The target is the ATP-dependent Clp protease adapter protein ClpS from Hyphomicrobiales.

Target sequence: MVGETMADKTIVKPDTTTKTKTAPKTKRPPLYKVILLNDDYTPREFVVLVLKAVFRMGEETANRVMMTAHRRGACVIAVYTRDVAETKAKEATELGKSKGYPLFFTTEPEE

Starting nanobody, numbered sequentially rather than by an antibody scheme: DVQLVESGGGLVQPGGSLRLSCAASESISGINNLAWYRQGPGEQRELVAVITSRGRAYYADSVKGRFTISRDNAKNMVYLLMSNLRPEDTAVYYCNRNRRGPWGQGTQVTVSS

Folding the sequences together gives this model.
């Protein structure tokens, strides 16, 4: 197994900058972004724990992602195939729900 | 503190539409995320939709394609347009800023067949 790689998975470093780009079209299945949405209720250390456990982030990267979401309201944290993105976003959101937190991860197509 | 007051709830048939309003007591232009939450009978309060200060909207999977969140900073309003309503959308709906401050009374939405 290659590190944290899953089948048909592309691991993209979290986007800690605000950048939008339109790319030329190709004929392959679209990838999906996983997006962390900020809330001011979920403890920061719990957000970091979920990022490490579900998305296999290192501690330093997880903290930067959490702080980016805090500052900007949202952070793109990974890109996967649709199935993987949806599964991981749901898993992470349910972990927060199990603790009564409004922690929320969602997905959207990558351009 | 900014107070957020919900309104626009009511009884509606399945497939119907309803627009919820959230009036802020002060300017919301400096507030980052504003969101709608809901709490059904015997359930935990759950996130429905979020709108960022830049106007980007995000939704829970259960409402994607049916609900639209918007904000009007000039009028200090947040809206939730609900379409194609289902019985499982029955809940008290709340508007809040990243779960800061006390929750308001909410507005009841009841979808009955």
């Amino acid at each position: 197994m290659v590190g944290e790689t899953m089948a048909d998975k592309t691991i993209v470093k979290p986007d800690t900058t605000t950048k939008t780009k339109t790319a030329p079209k190709t004929k392959r299945p679209p990838l999906y972004k996983v997006i962390l949405l900020n809330d001011d209720y979920t403890p920061r250390e719990f957000v970091v724990l979920v990022l490490k456990a579900v998305f296999r982030m290192g501690e330093e990267t997880a903290n930067r992602v959490m702080m980016t979401a805090h500052r900007r309201g949202a952070c793109v944290i990974a890109v996967y195939t649709r199935d993987v993105a949806e599964t991981k976003a749901k898993e992470a959101t349910e972990l927060g729900k199990s603790k009564g937190y409004p922690l929320f991860f969602t997905t959207e197509p990558e351009e | 503190d900014v107070q957020l007051v919900e309104s626009g709830g009511g009884l509606v048939q399945p497939g119907g539409s309803l627009r919820l309003s959230c009036a802020a007591s002060e300017s919301i232009s400096g507030i980052n995320n504003l969101a709608w939450y809901r709490q059904g009978p015997g359930e935990q309060r759950e996130l429905v939709a979020v709108i960022t200060s830049r106007g980007r909207a995000y939704y829970a999977d259960s409402v994607k394609g049916r609900f639209t969140i918007s904000r009007d900073n000039a009028k200090n309003m947040v809206y939730l347009l609900m379409s194609n309503l289902r019985p499982e959308d029955t809940a008290v709906y709340y508007c809040n800023r990243n779960r800061r401050g006390p929750w308001g009374q909410g507005t009841q939405v009841t979808v009955s067949s």

All structures and binding outcomes here are computed predictions, and none has been measured in an assay.

Is the nanobody predicted to bind better with N33S and R99M? Its N33, in CDR1, hydrogen-bonds to the backbone of target N38 and G73 and rests against G73. Its R99, in CDR3, has no lasting contact.

Result: No, worse, and the model cannot place this variant reliably. Serine may be too short for those hydrogen bonds, but the two changes cannot be separated. The starting design remains the parent, the best so far and the basis for the next variant.

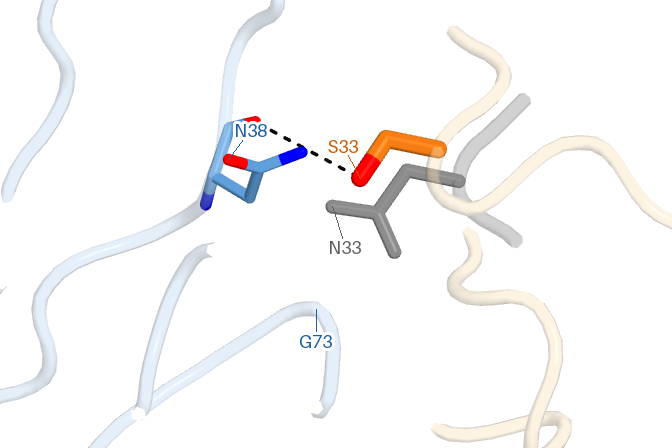
N33S beside target N38 and G73, with the old side chain gray, the new one orange and target residues blue. Each close-up shows one of several predicted models, with close polar atoms joined by dashes; a bond that most other predictions lack is treated as absent in the text.

Any predicted binding benefit from N98D? In CDR3, N98 lies against target D39 and shares a backbone-to-backbone hydrogen bond with target D40.

Result: No benefit, no harm. D98 only grazes target D40 and Y41, so the old contacts seem dispensable. The parent stays.

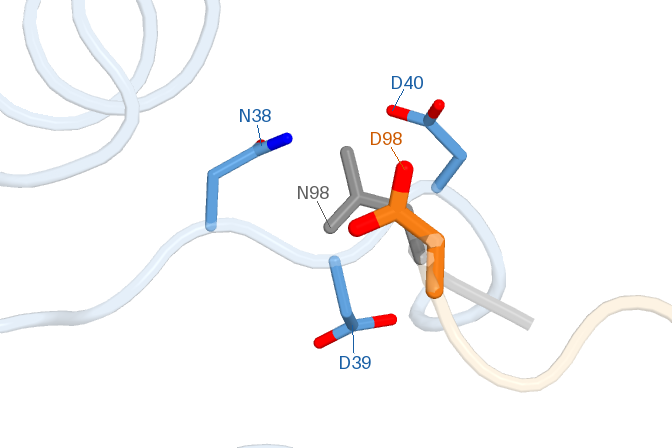
N98D with target N38, D39 and D40.

Is a variant with N32E and R100K expected to bind more strongly than the parent, or more weakly? N32, in CDR1, hydrogen-bonds to the backbone of target R71, while R100, in CDR3, brushes target D40.

Result: More weakly, with no dependable binding geometry. Either change could be responsible, and the pair is dropped.

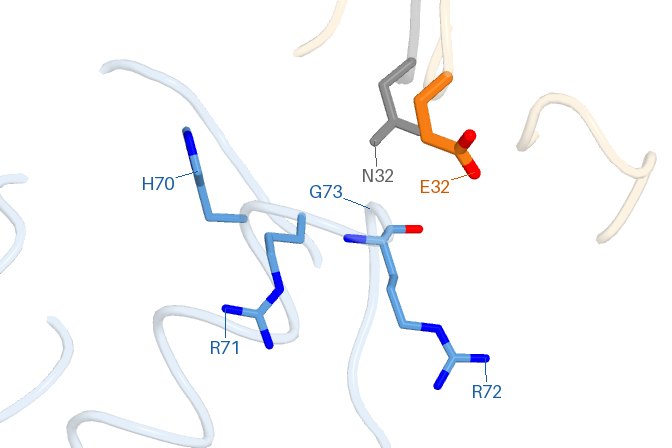
N32E with target H70, R71, R72 and G73.

Y58F: good idea or bad idea for predicted binding? This CDR2 tyrosine lies across target I35, L37, A74 and T106, a largely nonpolar patch.

Result: Neither, really. Binding holds steady, and the parent is kept. F58 still covers I35, L37 and A74, though the T106 contact goes, as does the hydrogen bond from binder N32 to target R71. The ring appears to matter more than its hydroxyl.

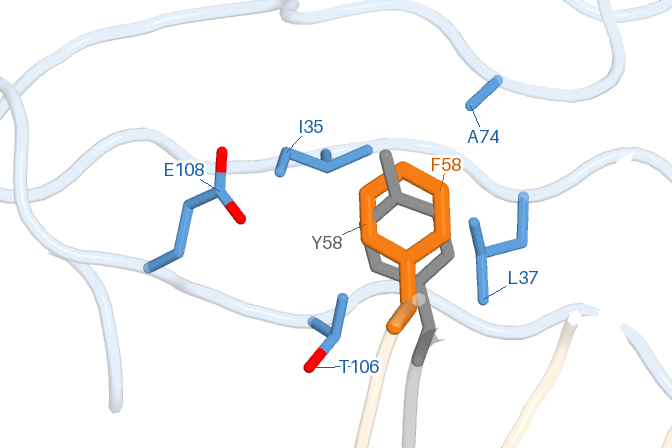
Y58F with target I35, L37, A74, T106 and E108.

How do R99G and R100K together affect modelled binding? Of these CDR3 arginines, R99 has no regular partner and R100 just reaches target D40.

Result: Favourably. Binding improves, and this variant becomes the parent. G99 lightly touches target P102, and K100 settles against target Y41. Glycine may free the loop to lay the lysine's hydrocarbon stem on that ring, but neither change can be credited alone.

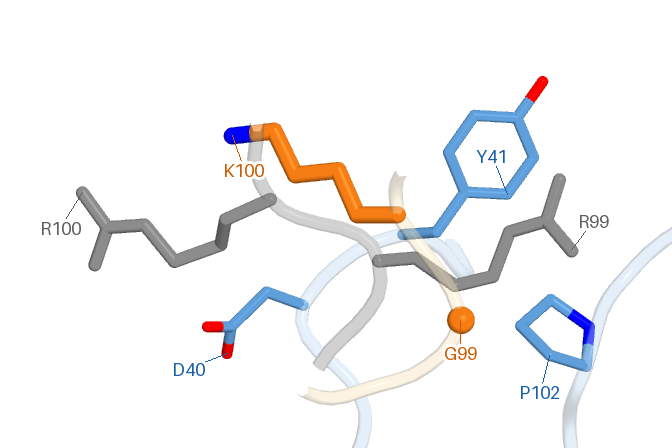
R99G and R100K with target D40, Y41 and P102.

Is G99L something I'd regret ordering, going by predicted binding? The parent's new glycine makes only glancing contact with target P102.

Result: Probably. Binding gets worse, so glycine stays. L99 sits against P102, but binder K100 loses target Y41. A bulkier, less flexible residue seems to shift the loop, trading a useful contact for a poorer one.

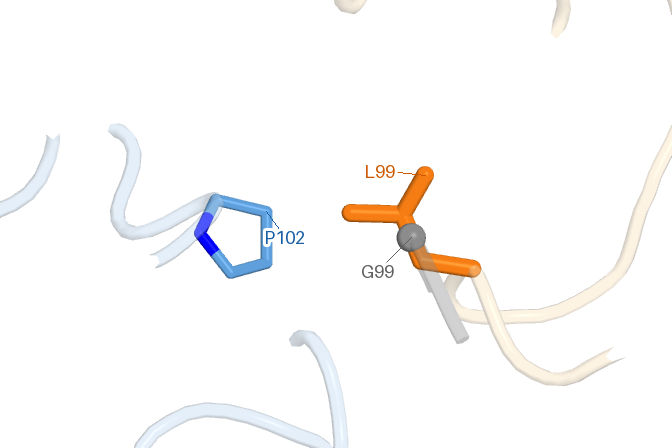
G99L with target P102.

Does R56S improve predicted binding? R56, in CDR2, forms a salt bridge with target E108.

Result: No, it is about the same, and R56 is retained. S56 makes no consistent contact. Binder T52 and Y58 gain contact with target G73 and E108 respectively, and binder K100 hydrogen-bonds to the backbone of target G100. Meanwhile binder K64 loses its hydrogen bond to target T106, and binder N98 lets go of target D40. These shifts may cancel, and the salt bridge looks optional.

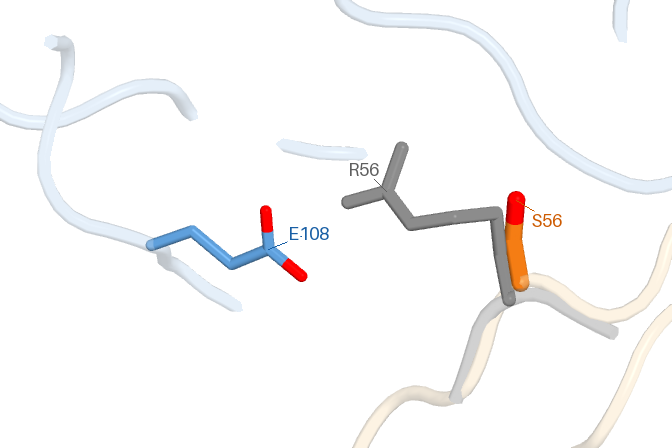
R56S with target E108.

Is any binding benefit expected from N32R with Y58V? In this parent, N32 skims the target stretch from H70 to G73, and Y58 covers target I35, L37, A74 and T106.

Result: None. The pair is a severe liability and is discarded, and the model finds no convincing arrangement for the complex. Losing the ring is a plausible cause, as is putting arginine near target R71 and R72, but this variant cannot distinguish them.

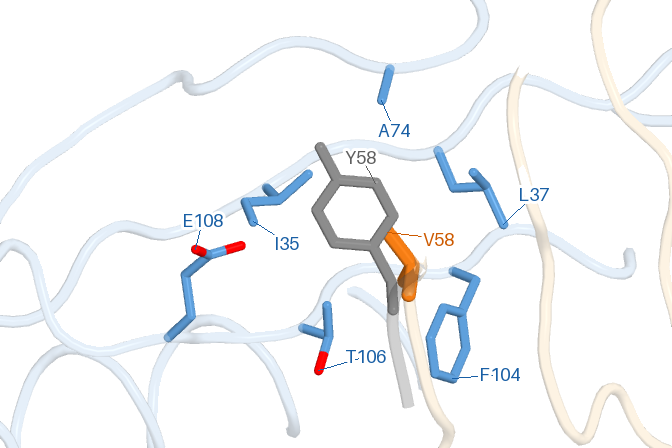
Y58V with target I35, L37, A74, F104, T106 and E108.

Does N32E alone make a stronger or a weaker predicted binder? The asparagine sits loosely beside target H70, R71, R72 and G73.

Result: A weaker one, so N32 stays. E32 leans on target R72 without forming a salt bridge, and binder K100 moves from target Y41 to D40. Opposite charges nearby do not guarantee a gain, and the loss of Y41 may be part of the cost.

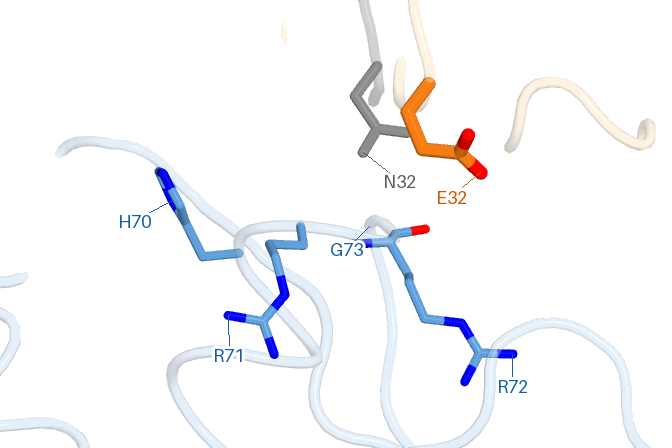
N32E with target H70, R71, R72 and G73.

Is A57G a good or a bad idea for modelled affinity? A57 sits in CDR2, just before Y58, with no persistent contact of its own.

Result: A good idea. Affinity rises, and A57G joins R99G and R100K in the parent. G57 only brushes target E108, but binder V50 gains contact with target F104. Binder N98 loses its hold on target D40, and binder R54 comes near the like-charged target R72. The benefit is probably indirect, with a more flexible backbone letting CDR2 seat better.

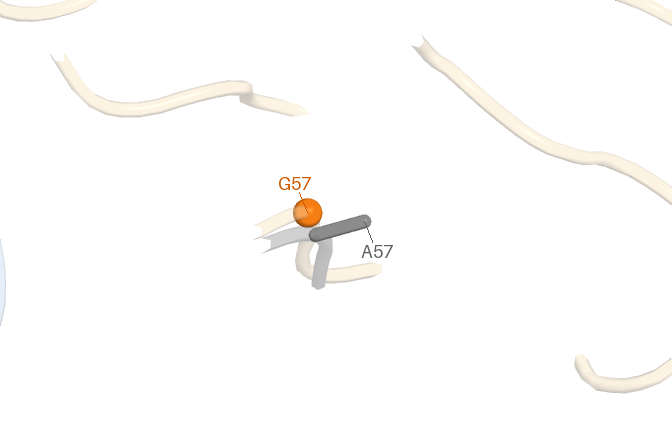
A57G, with no target residue near enough to be drawn.

What is the predicted effect of N33S on its own? N33 still hydrogen-bonds to the backbone of target N38 and G73, and nestles against G73.

Result: Very unfavourable. Binding suffers badly, and the parent stands. S33 hardly reaches N38, while binder V50 loses target F104 and binder K100 loses target Y41. A new hydrogen bond from binder N98 to the backbone of target N38 does not compensate. Asparagine's amide likely pins CDR1 in a way that supports the wider interface.

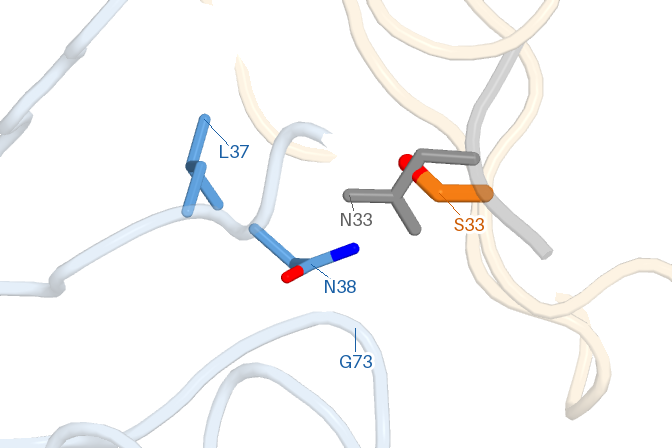
N33S with target L37, N38 and G73.

Would the predictions make me regret ordering N98Q? By now N98 has only faint contact with target D39, Y41 and P102.

Result: Not really. Binding is essentially unchanged, and N98 stays. Q98 is just as loosely engaged, near target D39, D40 and P102. As with aspartate, the position seems to contribute little.

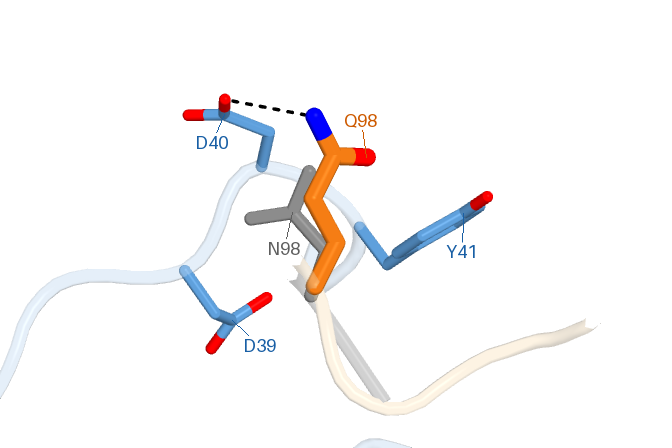
N98Q with target D39, D40 and Y41.

Is the target predicted to be bound better with N32Y and G99W? Binder N32 grazes target H70 through G73, and binder G99 grazes target P102.

Result: No, far worse, and neither is kept. Y32 ends up only just touching target D40, and W99 lies against P102. Binder R54 moves away from target R72, to no evident advantage. Both rings may be too bulky for their loops, though their shares of the loss are unknown.

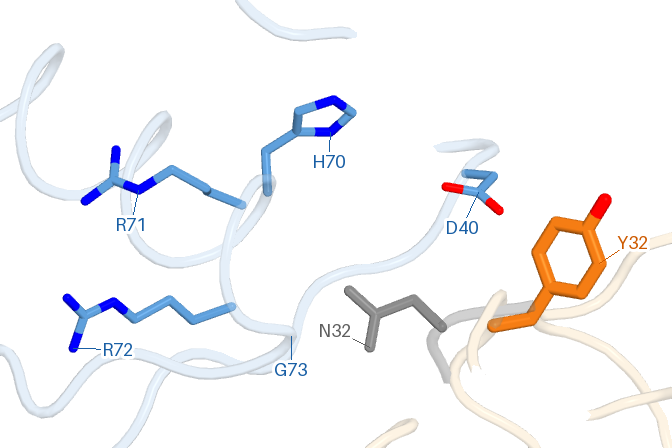
N32Y with target D40, H70, R71, R72 and G73.

Does Y58V by itself bring any computed binding benefit? The tyrosine now spans target I35, L37, A74, T106 and E108.

Result: None. It is a major liability, and the parent is unchanged. V58 reaches only L37 and T106, and binder V50 loses target F104. A short, branched side chain apparently cannot cover the surface that a flat ring does.

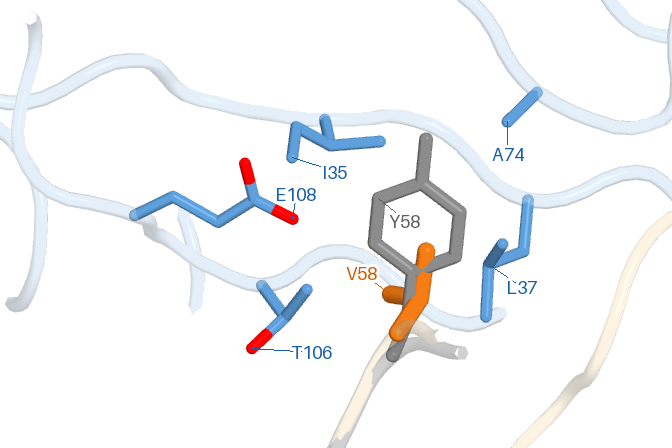
Y58V with target I35, L37, A74, T106 and E108.

With N32R and G99L, should we expect a stronger binder or a weaker one? The parent's N32 lightly meets target H70 through G73, and its G99 lightly meets target P102.

Result: A much weaker one, which is set aside. R32 forms a salt bridge with target D40 and hydrogen-bonds to the backbone of target H70, L99 presses on P102, and binder R54 leaves target R72. These attractive-looking contacts do not explain the drop. G99L was harmful in an earlier parent, so arginine's own part is uncertain.

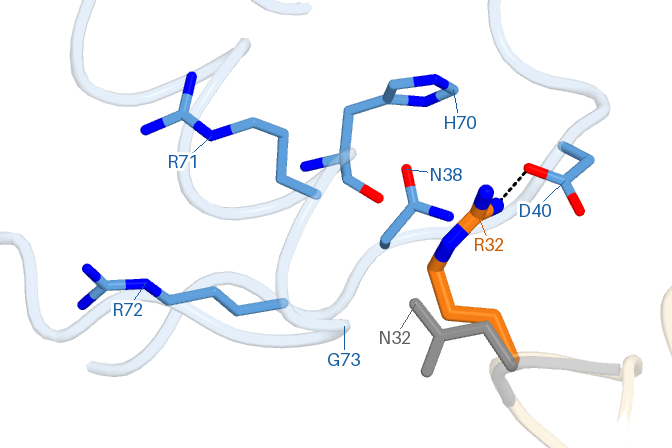
N32R with target N38, D40, H70, R71, R72 and G73.

N33I plus Y59F: good or bad for predicted binding? N33 hydrogen-bonds to the backbone of target N38 and G73, and Y59, in CDR2, uses its own backbone to bond with target T106.

Result: Bad. Binding drops sharply, no trustworthy placement emerges, and the parent remains. Isoleucine has no side-chain hydrogen bonds to offer, whereas phenylalanine retains the backbone that Y59 uses. That makes N33I the likelier cause, though it is not tested alone.

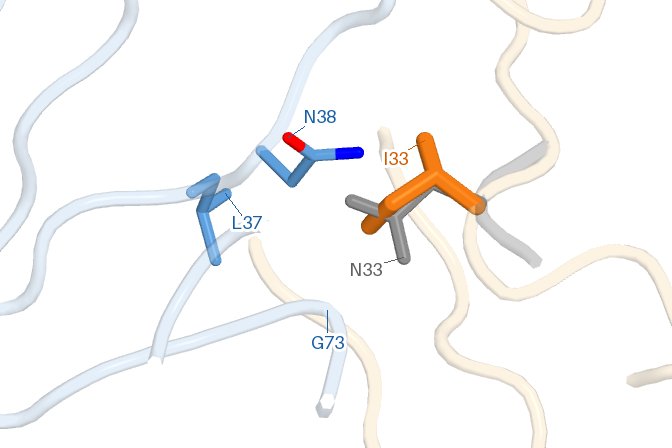
N33I with target L37, N38 and G73.

How does N32W affect computed binding? N32 sits at the fringe of target H70, R71, R72 and G73.

Result: Very unfavourably, so asparagine is kept. W32 finds no stable partner on the target. Since glutamate also hurts, a compact, neutral residue may be needed to shape CDR1 beside N33, although the contacts do not establish this.

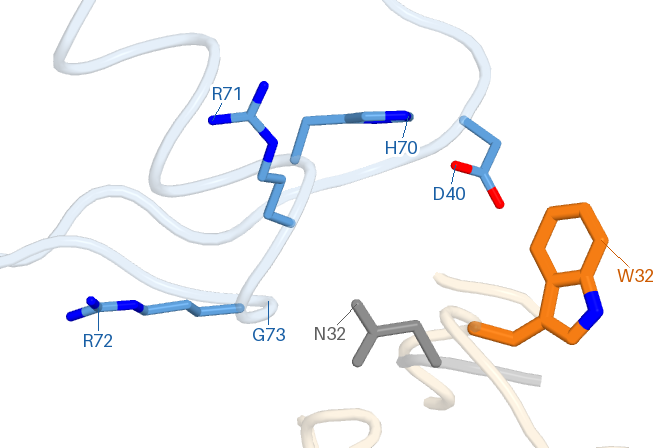
N32W with target D40, H70, R71, R72 and G73.

Is Y58L an order I'd regret, judging by modelled binding? The ring it replaces rests on target I35, L37, A74, T106 and E108.

Result: Very probably. Binding gets far worse, the model cannot settle on how the variant docks, and Y58 stays. Leucine is hydrophobic and longer than valine, so its failure suggests that the patch also needs a broad, flat shape.

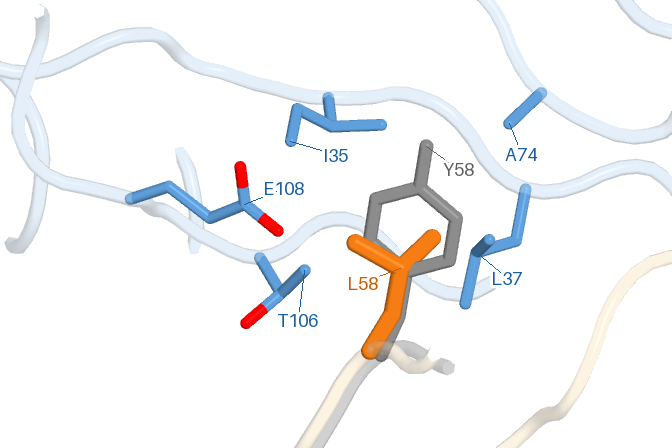
Y58L with target I35, L37, A74, T106 and E108.

Is predicted binding better with Y58H? Here too the parent's tyrosine stretches over target I35, L37, A74, T106 and E108.

Result: No, far worse, and the change is not adopted. H58 keeps contact with I35, L37 and T106 and hydrogen-bonds to E108, but loses A74. Its smaller, more polar ring probably makes a poor cover for a patch that accepts phenylalanine.

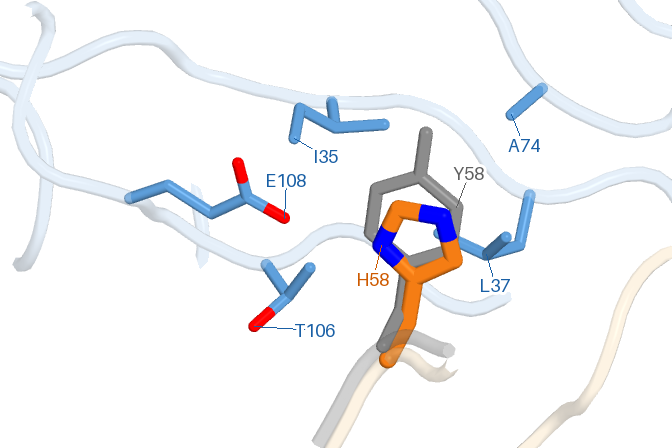
Y58H with target I35, L37, A74, T106 and E108.

The best design overall carries A57G, R99G and R100K. It is predicted to bind far better than the starting nanobody, with moderate confidence in the modelled interface.

Final sequence: DVQLVESGGGLVQPGGSLRLSCAASESISGINNLAWYRQGPGEQRELVAVITSRGRGYYADSVKGRFTISRDNAKNMVYLLMSNLRPEDTAVYYCNRNGKGPWGQGTQVTVSS

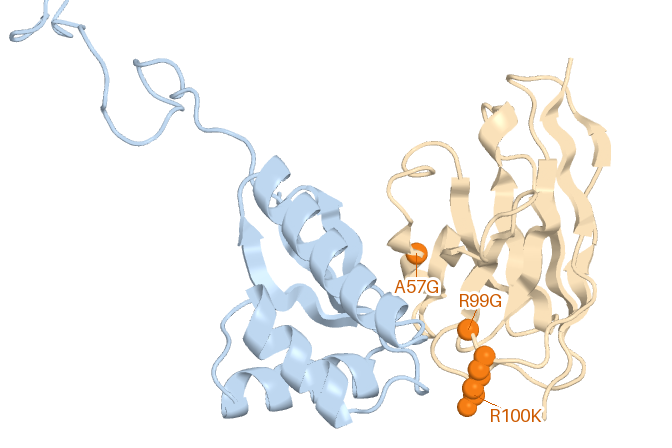
The whole final complex, with the target pale blue, the binder pale orange and side chains that differ from the start as orange spheres.

So what does this target want from a binder? The predictions favour a large, hydrophobic aromatic ring at binder position 58, tyrosine or phenylalanine, over target I35, L37 and A74. They also favour asparagine at binder position 33, bonding to the backbone of target N38 and G73. In support, binder L47 and V50 cover target F104, and binder Y59 and K64 hydrogen-bond to the target strand at T106 and T107, though none of these is varied alone.

In the binder's loops, the predictions favour glycine at 57, glycine at 99 paired with a lysine at 100 that can rest on target Y41, and the original asparagine at 32. Positions 56 and 98 tolerate the polar replacements tried. They count against valine, leucine or histidine at 58, serine at 33, glutamate or tryptophan at 32, and leucine at 99. Added salt bridges and hydrogen bonds bring no reliable predicted gain here, and keeping the aromatic ring and the asparagine anchor well seated appears to matter more.